# Side-chain recognition between a minibinder and a DUF1896 domain-containing protein

Target, DUF1896 domain-containing protein: MDFIQERAMLAAEVFEHSRREGCSVFGSQELAMQELTRGLHLSPYSMLHTVVEQEFEREIPVPRREAFTARLLPFLDSVFSIYDIGDENFESGEDYEKLYAELTGAVALYIRAYGSI

Starting minibinder: MSEKEEKEIKAKELAEFIEYAEEFAEGLEAFAKVVEDQPELYKAAKELHEIMKKDIEEDKKELEELKQ

The predicted pose of the binder on its target:
Amino acid sequence: MDFIQERAMLAAEVFEHSRREGCSVFGSQELAMQELTRGLHLSPYSMLHTVVEQEFEREIPVPRREAFTARLLPFLDSVFSIYDIGDENFESGEDYEKLYAELTGAVALYIRAYGSI
Amino acid sequence: MSEKEEKEIKAKELAEFIEYAEEFAEGLEAFAKVVEDQPELYKAAKELHEIMKKDIEEDKKELEELKQ
């Protein structure tokens, strides 16, 4: 049984368990998708969006986060190029926290220079 | 509670679960198309989609037994 097949089986178990415990349809799907994509869905866009969502929730309202992330992403190629973000173990490794901090600083500087939109 | 009433309750709950599972399977199919250029995500979505389809078919057979 390969790693991807095991992951899919775990996600199915998460969906069934969450549904049985009374989670909403949306909540059960979200938890299952989180398990399914853990470590596999990390991309420059998704990681930057996570930083914006978690560290700048007051500066960038929900409706504007996708546009802001897409606008900023091209300016951060050099930051992302240092890391092997596509590695399946990247999210659990030490470099994740370093990149997260570097992205947080870059967003803060961008907002100071150009504003939140 | 009568046996008939128990079957009706179980059938209603199972039908609702099937509806939820079908919504998730449709979402997985759409997600797979979005990530088709990412081999690991694509494979994961397709594997889960197949598991869900199998589980849904089994649940539909159980639902038919409860409705007899």
């Amino acid at each position: 049984m390969d790693f991807i097949q095991e992951r899919a089986m775990l996600a199915a178990e998460v969906f069934e368990h969450s549904r049985r415990e009374g989670c909403s349809v949306f909540g059960s799907q979200e938890l299952a998708m989180q398990e399914l994509t853990r470590g596999l869905h990390l991309s420059p866009y998704s990681m930057l969006h996570t930083v914006v969502e978690q560290e700048f929730e007051r500066e960038i309202p929900v409706p504007r986060r996708e546009a802001f992330t897409a606008r900023l992403l091209p300016f951060l190629d050099s930051v992302f190029s240092i890391y092997d973000i596509g590695d399946e173990n990247f999210e659990s490794g030490e470099d994740y926290e370093k990149l997260y901090a570097e992205l947080t600083g870059a967003v803060a500087l961008y907002i100071r220079a150009y504003g939140s939109i | 509670m009568s046996e008939k009433e128990e079957k009706e309750i179980k059938a209603k709950e199972l039908a609702e679960f099937i509806e939820y599972a079908e919504e998730f399977a449709e979402g997985l199919e759409a997600f797979a198309k979005v990530v088709e250029d990412q081999p690991e995500l694509y494979k994961a979505a397709k594997e889960l989609h197949e598991i869900m389809k199998k589980d849904i078919e089994e649940d539909k057979k159980e639902l038919e037994e409860l409705k007899q």

All structures and binding outcomes here were predicted by computer rather than measured.

## 1. Phenylalanine 17 to aspartate

Once phenylalanine 17, in the binder's first helix, became aspartate, predicted affinity was lower. The mutation traded an aromatic ring for a small acid. Neither this candidate nor its parent, the starting design, had a reliable bound position, so contacts could not explain the decline.

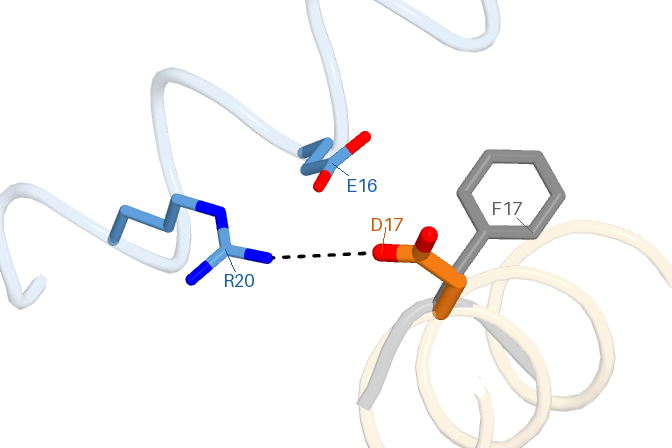
Phenylalanine 17 to aspartate near target Glu16 and Arg20, with the old side chain in gray, the new in orange and target residues in blue. These views use one predicted model apiece and draw its polar contacts as dashes; some don't hold up in repeat predictions, and the text doesn't count them.

## 2. Mutations at positions 20, 24, 47 and 48

A candidate combining tyrosine 20 to phenylalanine, phenylalanine 24 to leucine, glutamate 47 to serine and leucine 48 to tyrosine was predicted to bind more weakly than the parent. Aromatic bulk moved from the first helix to the second, but the docking remained uncertain and no single mutation could be blamed.

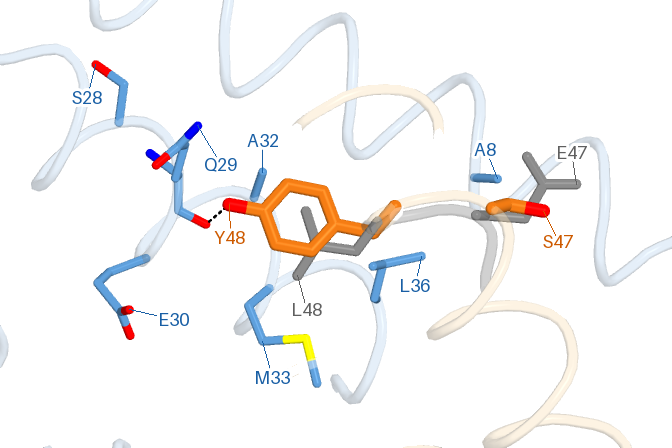
Leucine 48 to tyrosine and glutamate 47 to serine, with target residues including Ala8, Ala32 and Leu36.

## 3. Mutations at positions 41 and 48

When leucine 41 to tryptophan and leucine 48 to methionine were introduced, modelled binding was weakened. Both second-helix positions stayed hydrophobic, one larger and the other more flexible, yet no dependable complex emerged.

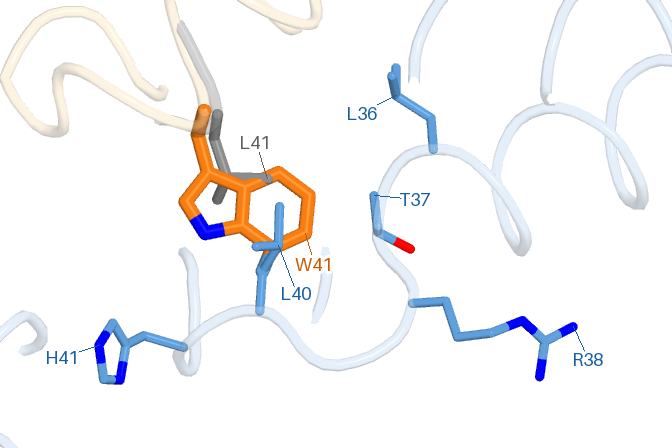
Leucine 41 to tryptophan beside target Thr37, Leu40 and His41.

## 4. Mutations at positions 41 and 48

The prediction for leucine 41 to glutamine with leucine 48 to phenylalanine was a loss of binding. A polar amide and a rigid ring replaced the same leucines, again without a trustworthy structure to interpret.

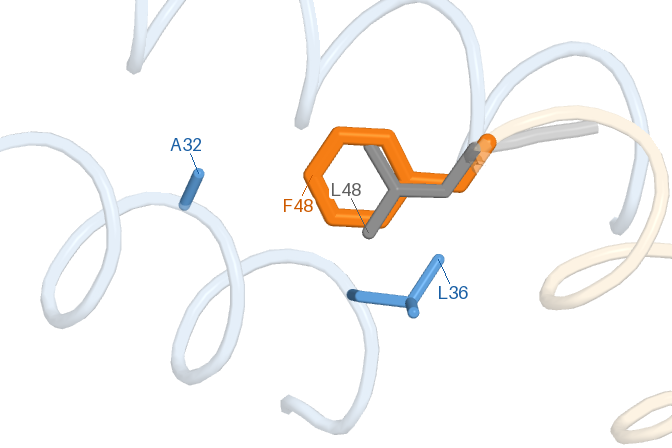
Leucine 48 to phenylalanine beside target Ala32 and Leu36.

## 5. Mutations at positions 43 and 52

Lysine 43 to glutamate with methionine 52 to phenylalanine seemed to hurt predicted binding. The pair reversed a charge and added a ring on the second helix. The binder's placement stayed unresolved, and the starting design remained the parent.

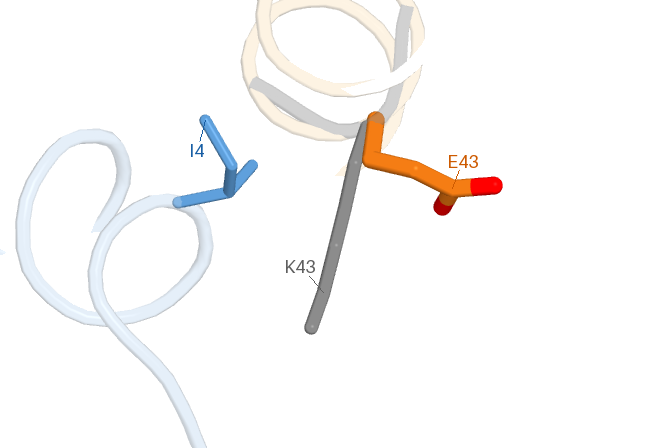
Lysine 43 to glutamate beside target Ile4.

## 6. Aspartate 55 to arginine

Owing to the mutation of aspartate 55 to arginine, the modelled complex strengthened. The binder now had a recognizable position, with Arg55 on its second helix brushing target Ala12, Glu13 and Glu16. Aspartate would probably have been repelled by those glutamates, whereas arginine offered a complementary charge on a long side chain. This candidate became the parent.

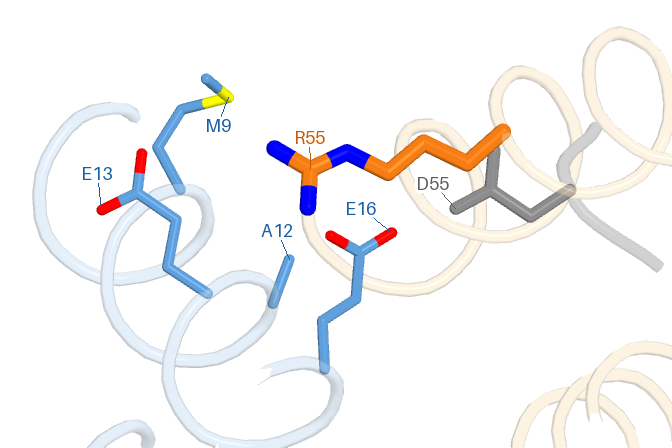
Aspartate 55 to arginine among target Met9, Ala12, Glu13 and Glu16.

## 7. Mutations at positions 28 and 38

With leucine 28 to glutamine and glutamine 38 to arginine in the sequence, expected affinity fell. In the parent, Leu28 of the first helix had lightly touched target Met33 and Leu36, and the loop residue Gln38 had grazed target His41. The candidate no longer docked reliably. A polar amide may have suited that hydrophobic patch poorly, although the arginine could also have contributed.

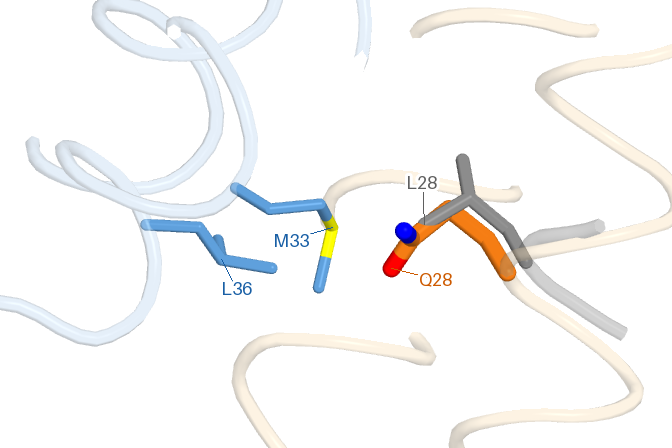
Leucine 28 to glutamine beside target Met33 and Leu36.

## 8. Mutations at positions 40 and 43

Glutamate 40 to aspartate with lysine 43 to arginine gave stronger predicted binding than the parent. Binder residue 40 remained at the fringe of target Ile4 and Leu40. Arg43, like the lysine before it, formed a salt bridge with target Asp2 and lay against Ile4. These unchanged partners did not explain the gain. Both second-helix mutations were carried forward.

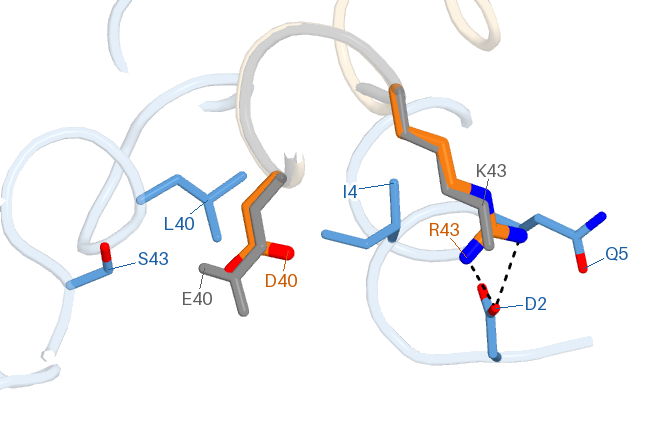
Lysine 43 to arginine and glutamate 40 to aspartate near target Asp2, Ile4 and Leu40.

## 9. Mutations at positions 17 and 20

When phenylalanine 17 to lysine and tyrosine 20 to phenylalanine entered the parent, computed binding was greatly weakened. Binder Phe17 had rested against target Phe15, Glu16 and Arg19, and Tyr20 against target Val25, but the candidate lost any dependable placement. Exchanging a nonpolar ring for a positive charge near Arg19 was a plausible cause, though the missing hydroxyl at position 20 could not be excluded.

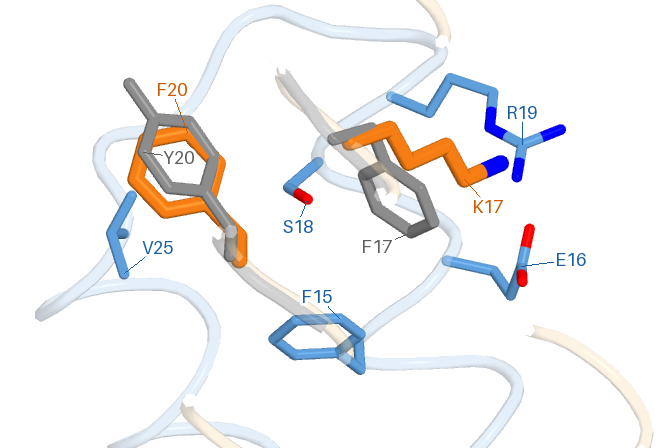
Tyrosine 20 to phenylalanine and phenylalanine 17 to lysine, overlaid on the parent complex near target Phe15, Arg19 and Val25.

## 10. Mutations at positions 20 and 31

The forecast for tyrosine 20 to alanine with phenylalanine 31 to tyrosine was a large gain in binding. Despite its small size, Ala20 kept the contact with target Val25 and added Arg19. Tyr31, further along the first helix, met target Met33 and Thr37 as phenylalanine had.

Elsewhere, binder Met52 settled against target Ala12 and Arg55 formed a salt bridge with target Glu16, while binder Phe17 left target Phe15. Removing the ring at position 20 may have let the helices seat more closely, but the mutations were not tested apart. Both passed into the new parent.

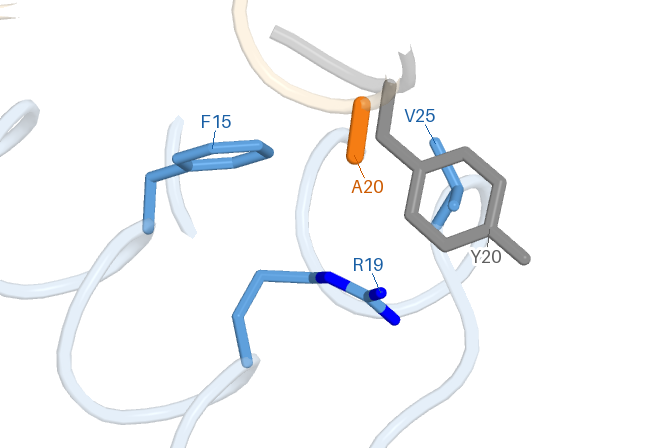
Tyrosine 20 to alanine beside target Phe15, Arg19 and Val25.

## 11. Leucine 48 to phenylalanine

Leucine 48 to phenylalanine, on its own, appeared to hurt predicted binding severely. Leu48 had nestled among target Ala8, Ala11, Ala12 and Leu36. The ring gave up Ala8 and reached Ala32 instead. Binder Phe17 regained target Phe15, but Ala20 parted from target Arg19 and Met52 from target Ala12, reversing much of the previous rearrangement. The alanine-lined site apparently fitted leucine's particular shape, and a ring shifted the surrounding interface.

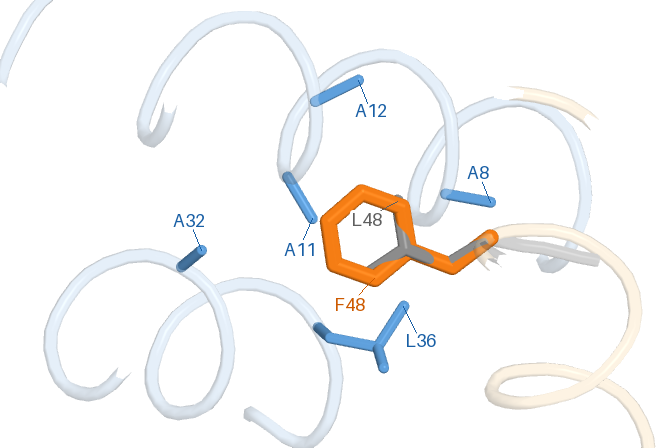
Leucine 48 to phenylalanine among target Ala8, Ala11, Ala12, Ala32 and Leu36.

## 12. Isoleucine 51 to valine

After isoleucine 51 was changed to valine, the modelled complex held about as well as before. Ile51, on the second helix, had lain against target Ala8 and Met9, whereas the shorter valine only skimmed Met9 and Ala12. The position evidently tolerated a little less hydrophobic bulk. With nothing gained, the parent kept isoleucine.

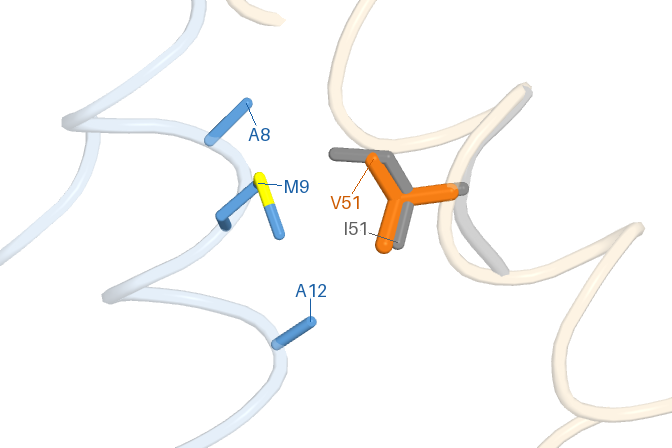
Isoleucine 51 to valine beside target Ala8, Met9 and Ala12.

## 13. Mutations at positions 41 and 68

Once leucine 41 to lysine and glutamine 68 to serine were in place, predicted affinity was lower. Binder Leu41 had fitted against target Thr37, Leu40 and His41, while lysine kept only a glancing contact with Leu40. The binder's terminal residue 68 made no lasting contact in either form, so lost packing at position 41 was the likelier cause.

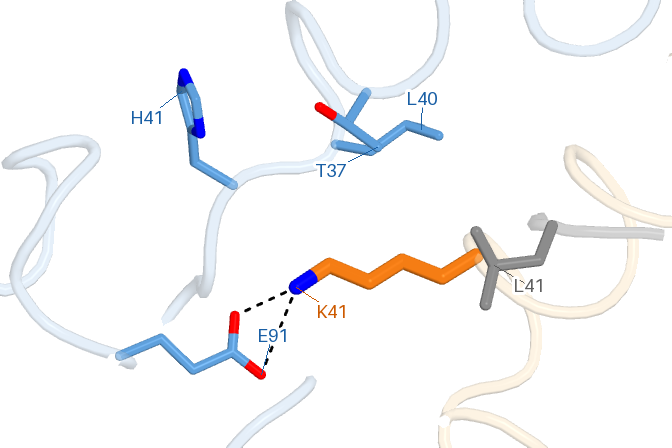
Leucine 41 to lysine with target Thr37, Leu40, His41 and Glu91.

## 14. Mutations at positions 17, 21, 29 and 59

Phenylalanine 17 to leucine, alanine 21 to serine, glutamate 29 to lysine and aspartate 59 to histidine together gave stronger computed binding than the parent. Leu17 preserved the packing against target Glu16 and Arg19. Binder residue 21 still just reached target Phe15, and residue 29 stayed out of contact.

On the second helix, His59 made a hydrogen bond to target Glu16 where aspartate had found no stable partner, although binder Arg55 lost its packing against that glutamate. Replacing an acid with a hydrogen-bond donor plausibly suited this acidic patch, but the credit belonged to the set. All four mutations were retained.

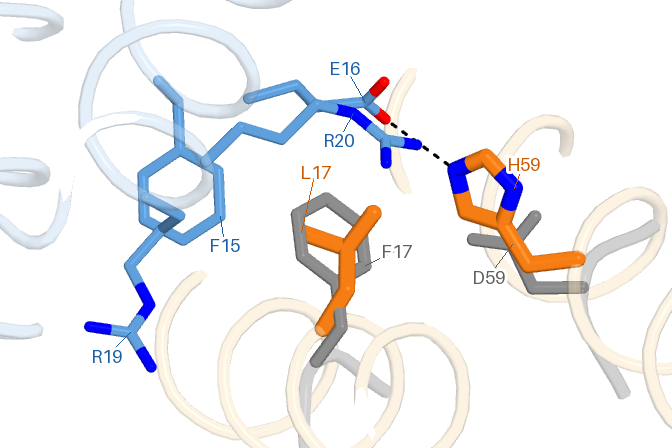
Phenylalanine 17 to leucine and aspartate 59 to histidine near target Phe15, Glu16, Arg19 and Arg20.

## 15. Mutations at positions 41 and 55

When leucine 41 to threonine and arginine 55 to proline were introduced, predicted binding was sharply weakened. Thr41 lost target His41 and only brushed Thr37 and Leu40. Pro55 made no persistent contact, forfeiting arginine's salt bridges with target Glu13 and Glu16, and binder Met52 left target Ala12. Proline also lacks the backbone hydrogen that a helix needs, so local distortion may have compounded these losses.

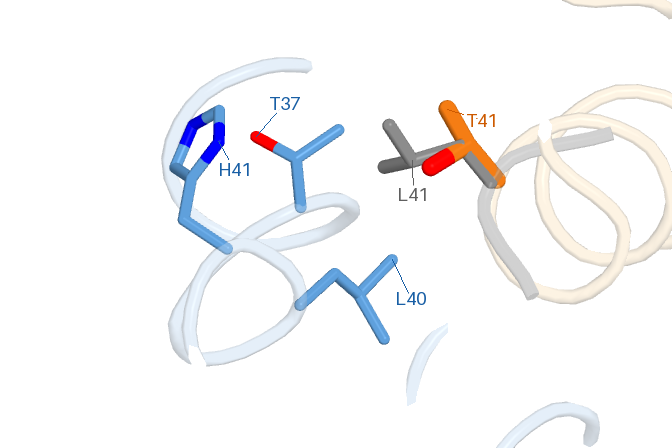
Leucine 41 to threonine beside target Thr37, Leu40 and His41.

## 16. Mutations at positions 51 and 55

The prediction for isoleucine 51 to alanine with arginine 55 to tyrosine was a loss of binding. Ala51 surrendered target Ala8 and Met9 and merely grazed Ala12. Tyr55 lay against target Ala12 and Glu16 but could not replace the salt bridges. Binder Glu47 gained target Gln5, while Leu17 lost target Glu16. The new packing apparently failed to make up for the missing charge and aliphatic bulk.

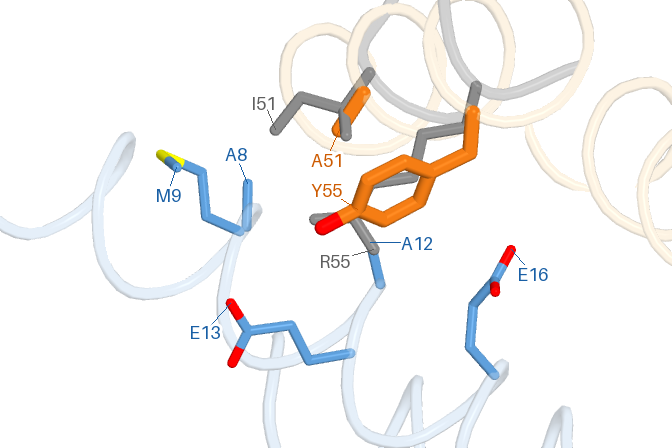
Arginine 55 to tyrosine and isoleucine 51 to alanine near target Ala8, Met9, Glu13 and Glu16.

## 17. Mutations at positions 17, 21, 23 and 43

Leucine 17 to arginine, serine 21 to valine, glutamate 23 to valine and arginine 43 to lysine together seemed to hurt modelled binding. Arg17 lost leucine's hold on target Glu16 and Arg19, perhaps through repulsion by the latter. Val21 remained marginal at target Phe15, Val23 firmed up a light contact with target Val25, and Lys43 kept target Asp2 and Ile4.

Binder Glu47 gained target Gln5, but Met52 left target Phe15 and His59 lost its hydrogen bond to target Glu16. The losses clustered on one stretch of target helix, suggesting a role for position 17 without isolating it.

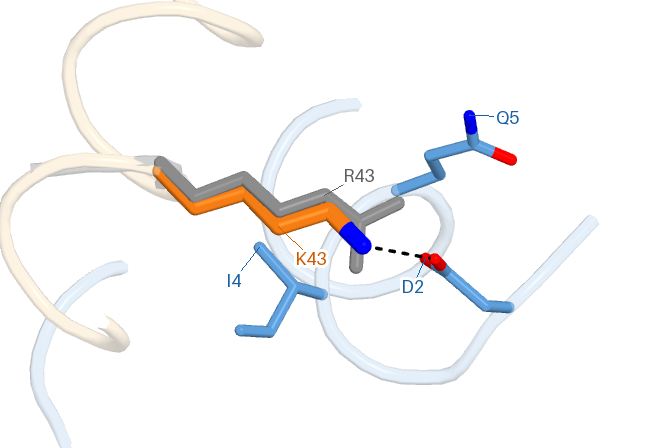
Arginine 43 to lysine beside target Asp2, Ile4 and Gln5.

## 18. Glutamate 36 to lysine

With glutamate 36 changed to lysine, the computed complex stayed about as stable as before. This binder loop position had no regular target partner with either charge. Binder Arg55 lost its salt bridge to target Glu13 at no evident cost, suggesting that this pairing was dispensable. The mutation was not kept.

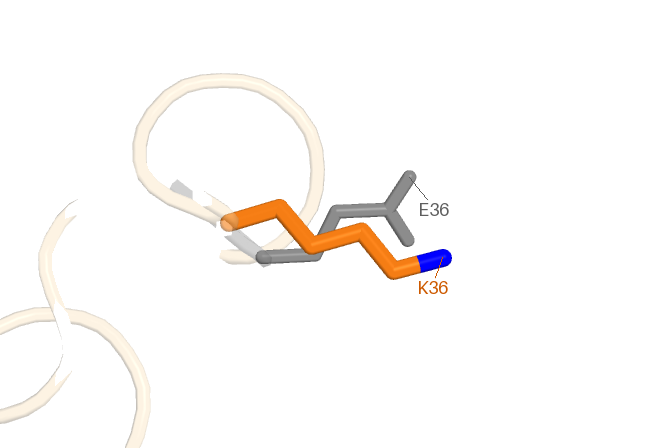
Glutamate 36 to lysine, with no target residue close enough to be drawn.

## 19. Mutations at positions 17, 20, 47 and 48

Once leucine 17 to isoleucine, alanine 20 to leucine, glutamate 47 to proline and leucine 48 to valine were in the sequence, predicted affinity was much lower. No reliable complex remained. In the parent, Leu17 and Ala20 had flanked target Arg19, Glu47 had skimmed target Ile4, Gln5 and Ala8, and Leu48 had occupied the alanine-lined site. Crowding at position 20, underfilling at 48 or a proline-disrupted helix could each have contributed.

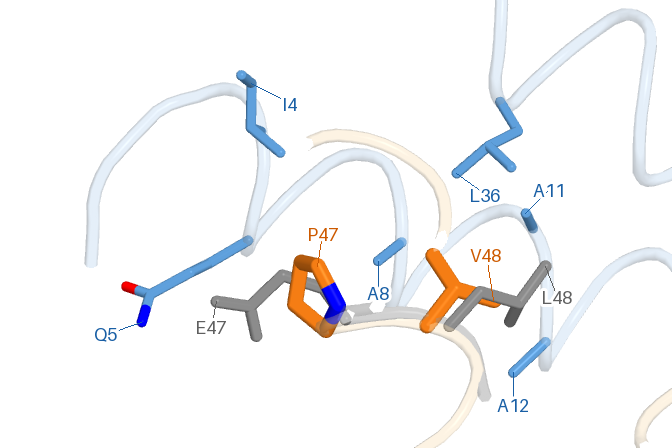
Leucine 48 to valine and glutamate 47 to proline, overlaid on the parent complex near target Ile4, Ala8, Ala12 and Leu36.

## What the predictions favored

Candidate 14 was the best overall, with a confidently modelled interface and far stronger predicted binding than the starting design.

Final minibinder: MSEKEEKEIKAKELAELIEASEEFAEGLKAYAKVVEDQPDLYRAAKELHEIMKKRIEEHKKELEELKQ

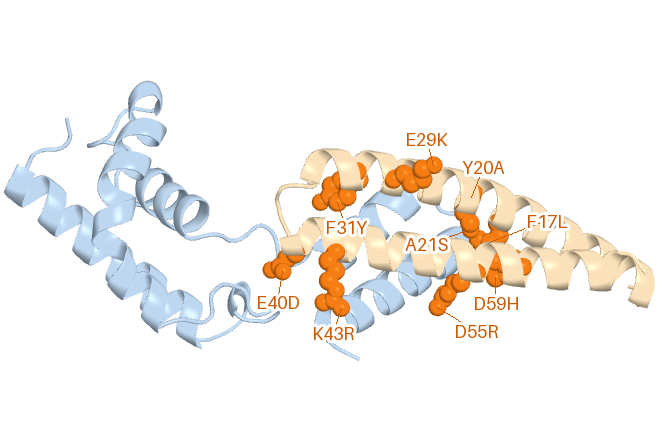
The final complex, with the target in pale blue, the binder in pale orange and side chains that differ from the start as orange spheres.

The predictions favored a closely fitted hydrophobic core. On the binder's second helix, Leu48 occupied the site formed by target Ala8, Ala11, Ala12 and Leu36, and Leu41 covered target Thr37, Leu40 and His41. Every candidate replacing either leucine fared worse, although only phenylalanine 48 was tested alone. Binder Ala44, Ile51 and Met52 extended this surface, with valine tolerated at 51.

On the first helix, the favored combination was a nonpolar leucine at 17 and a small alanine at 20, around target Arg19. Binder Phe24 lay against target Phe15, Gln29, Ala32 and Met33, with Leu28 and Tyr31 also covering Met33.

At the acidic edges, the predictions favored positive charges and hydrogen-bond donors: binder Arg43 for target Asp2, Arg55 for target Glu13 and Glu16, and His59 for Glu16. They argued against an acid at 55 and a ring at 48. On less direct evidence from combined mutations, they also discouraged charge at 17, bulk at 20, polar residues at 28 or 41, and proline within the second helix.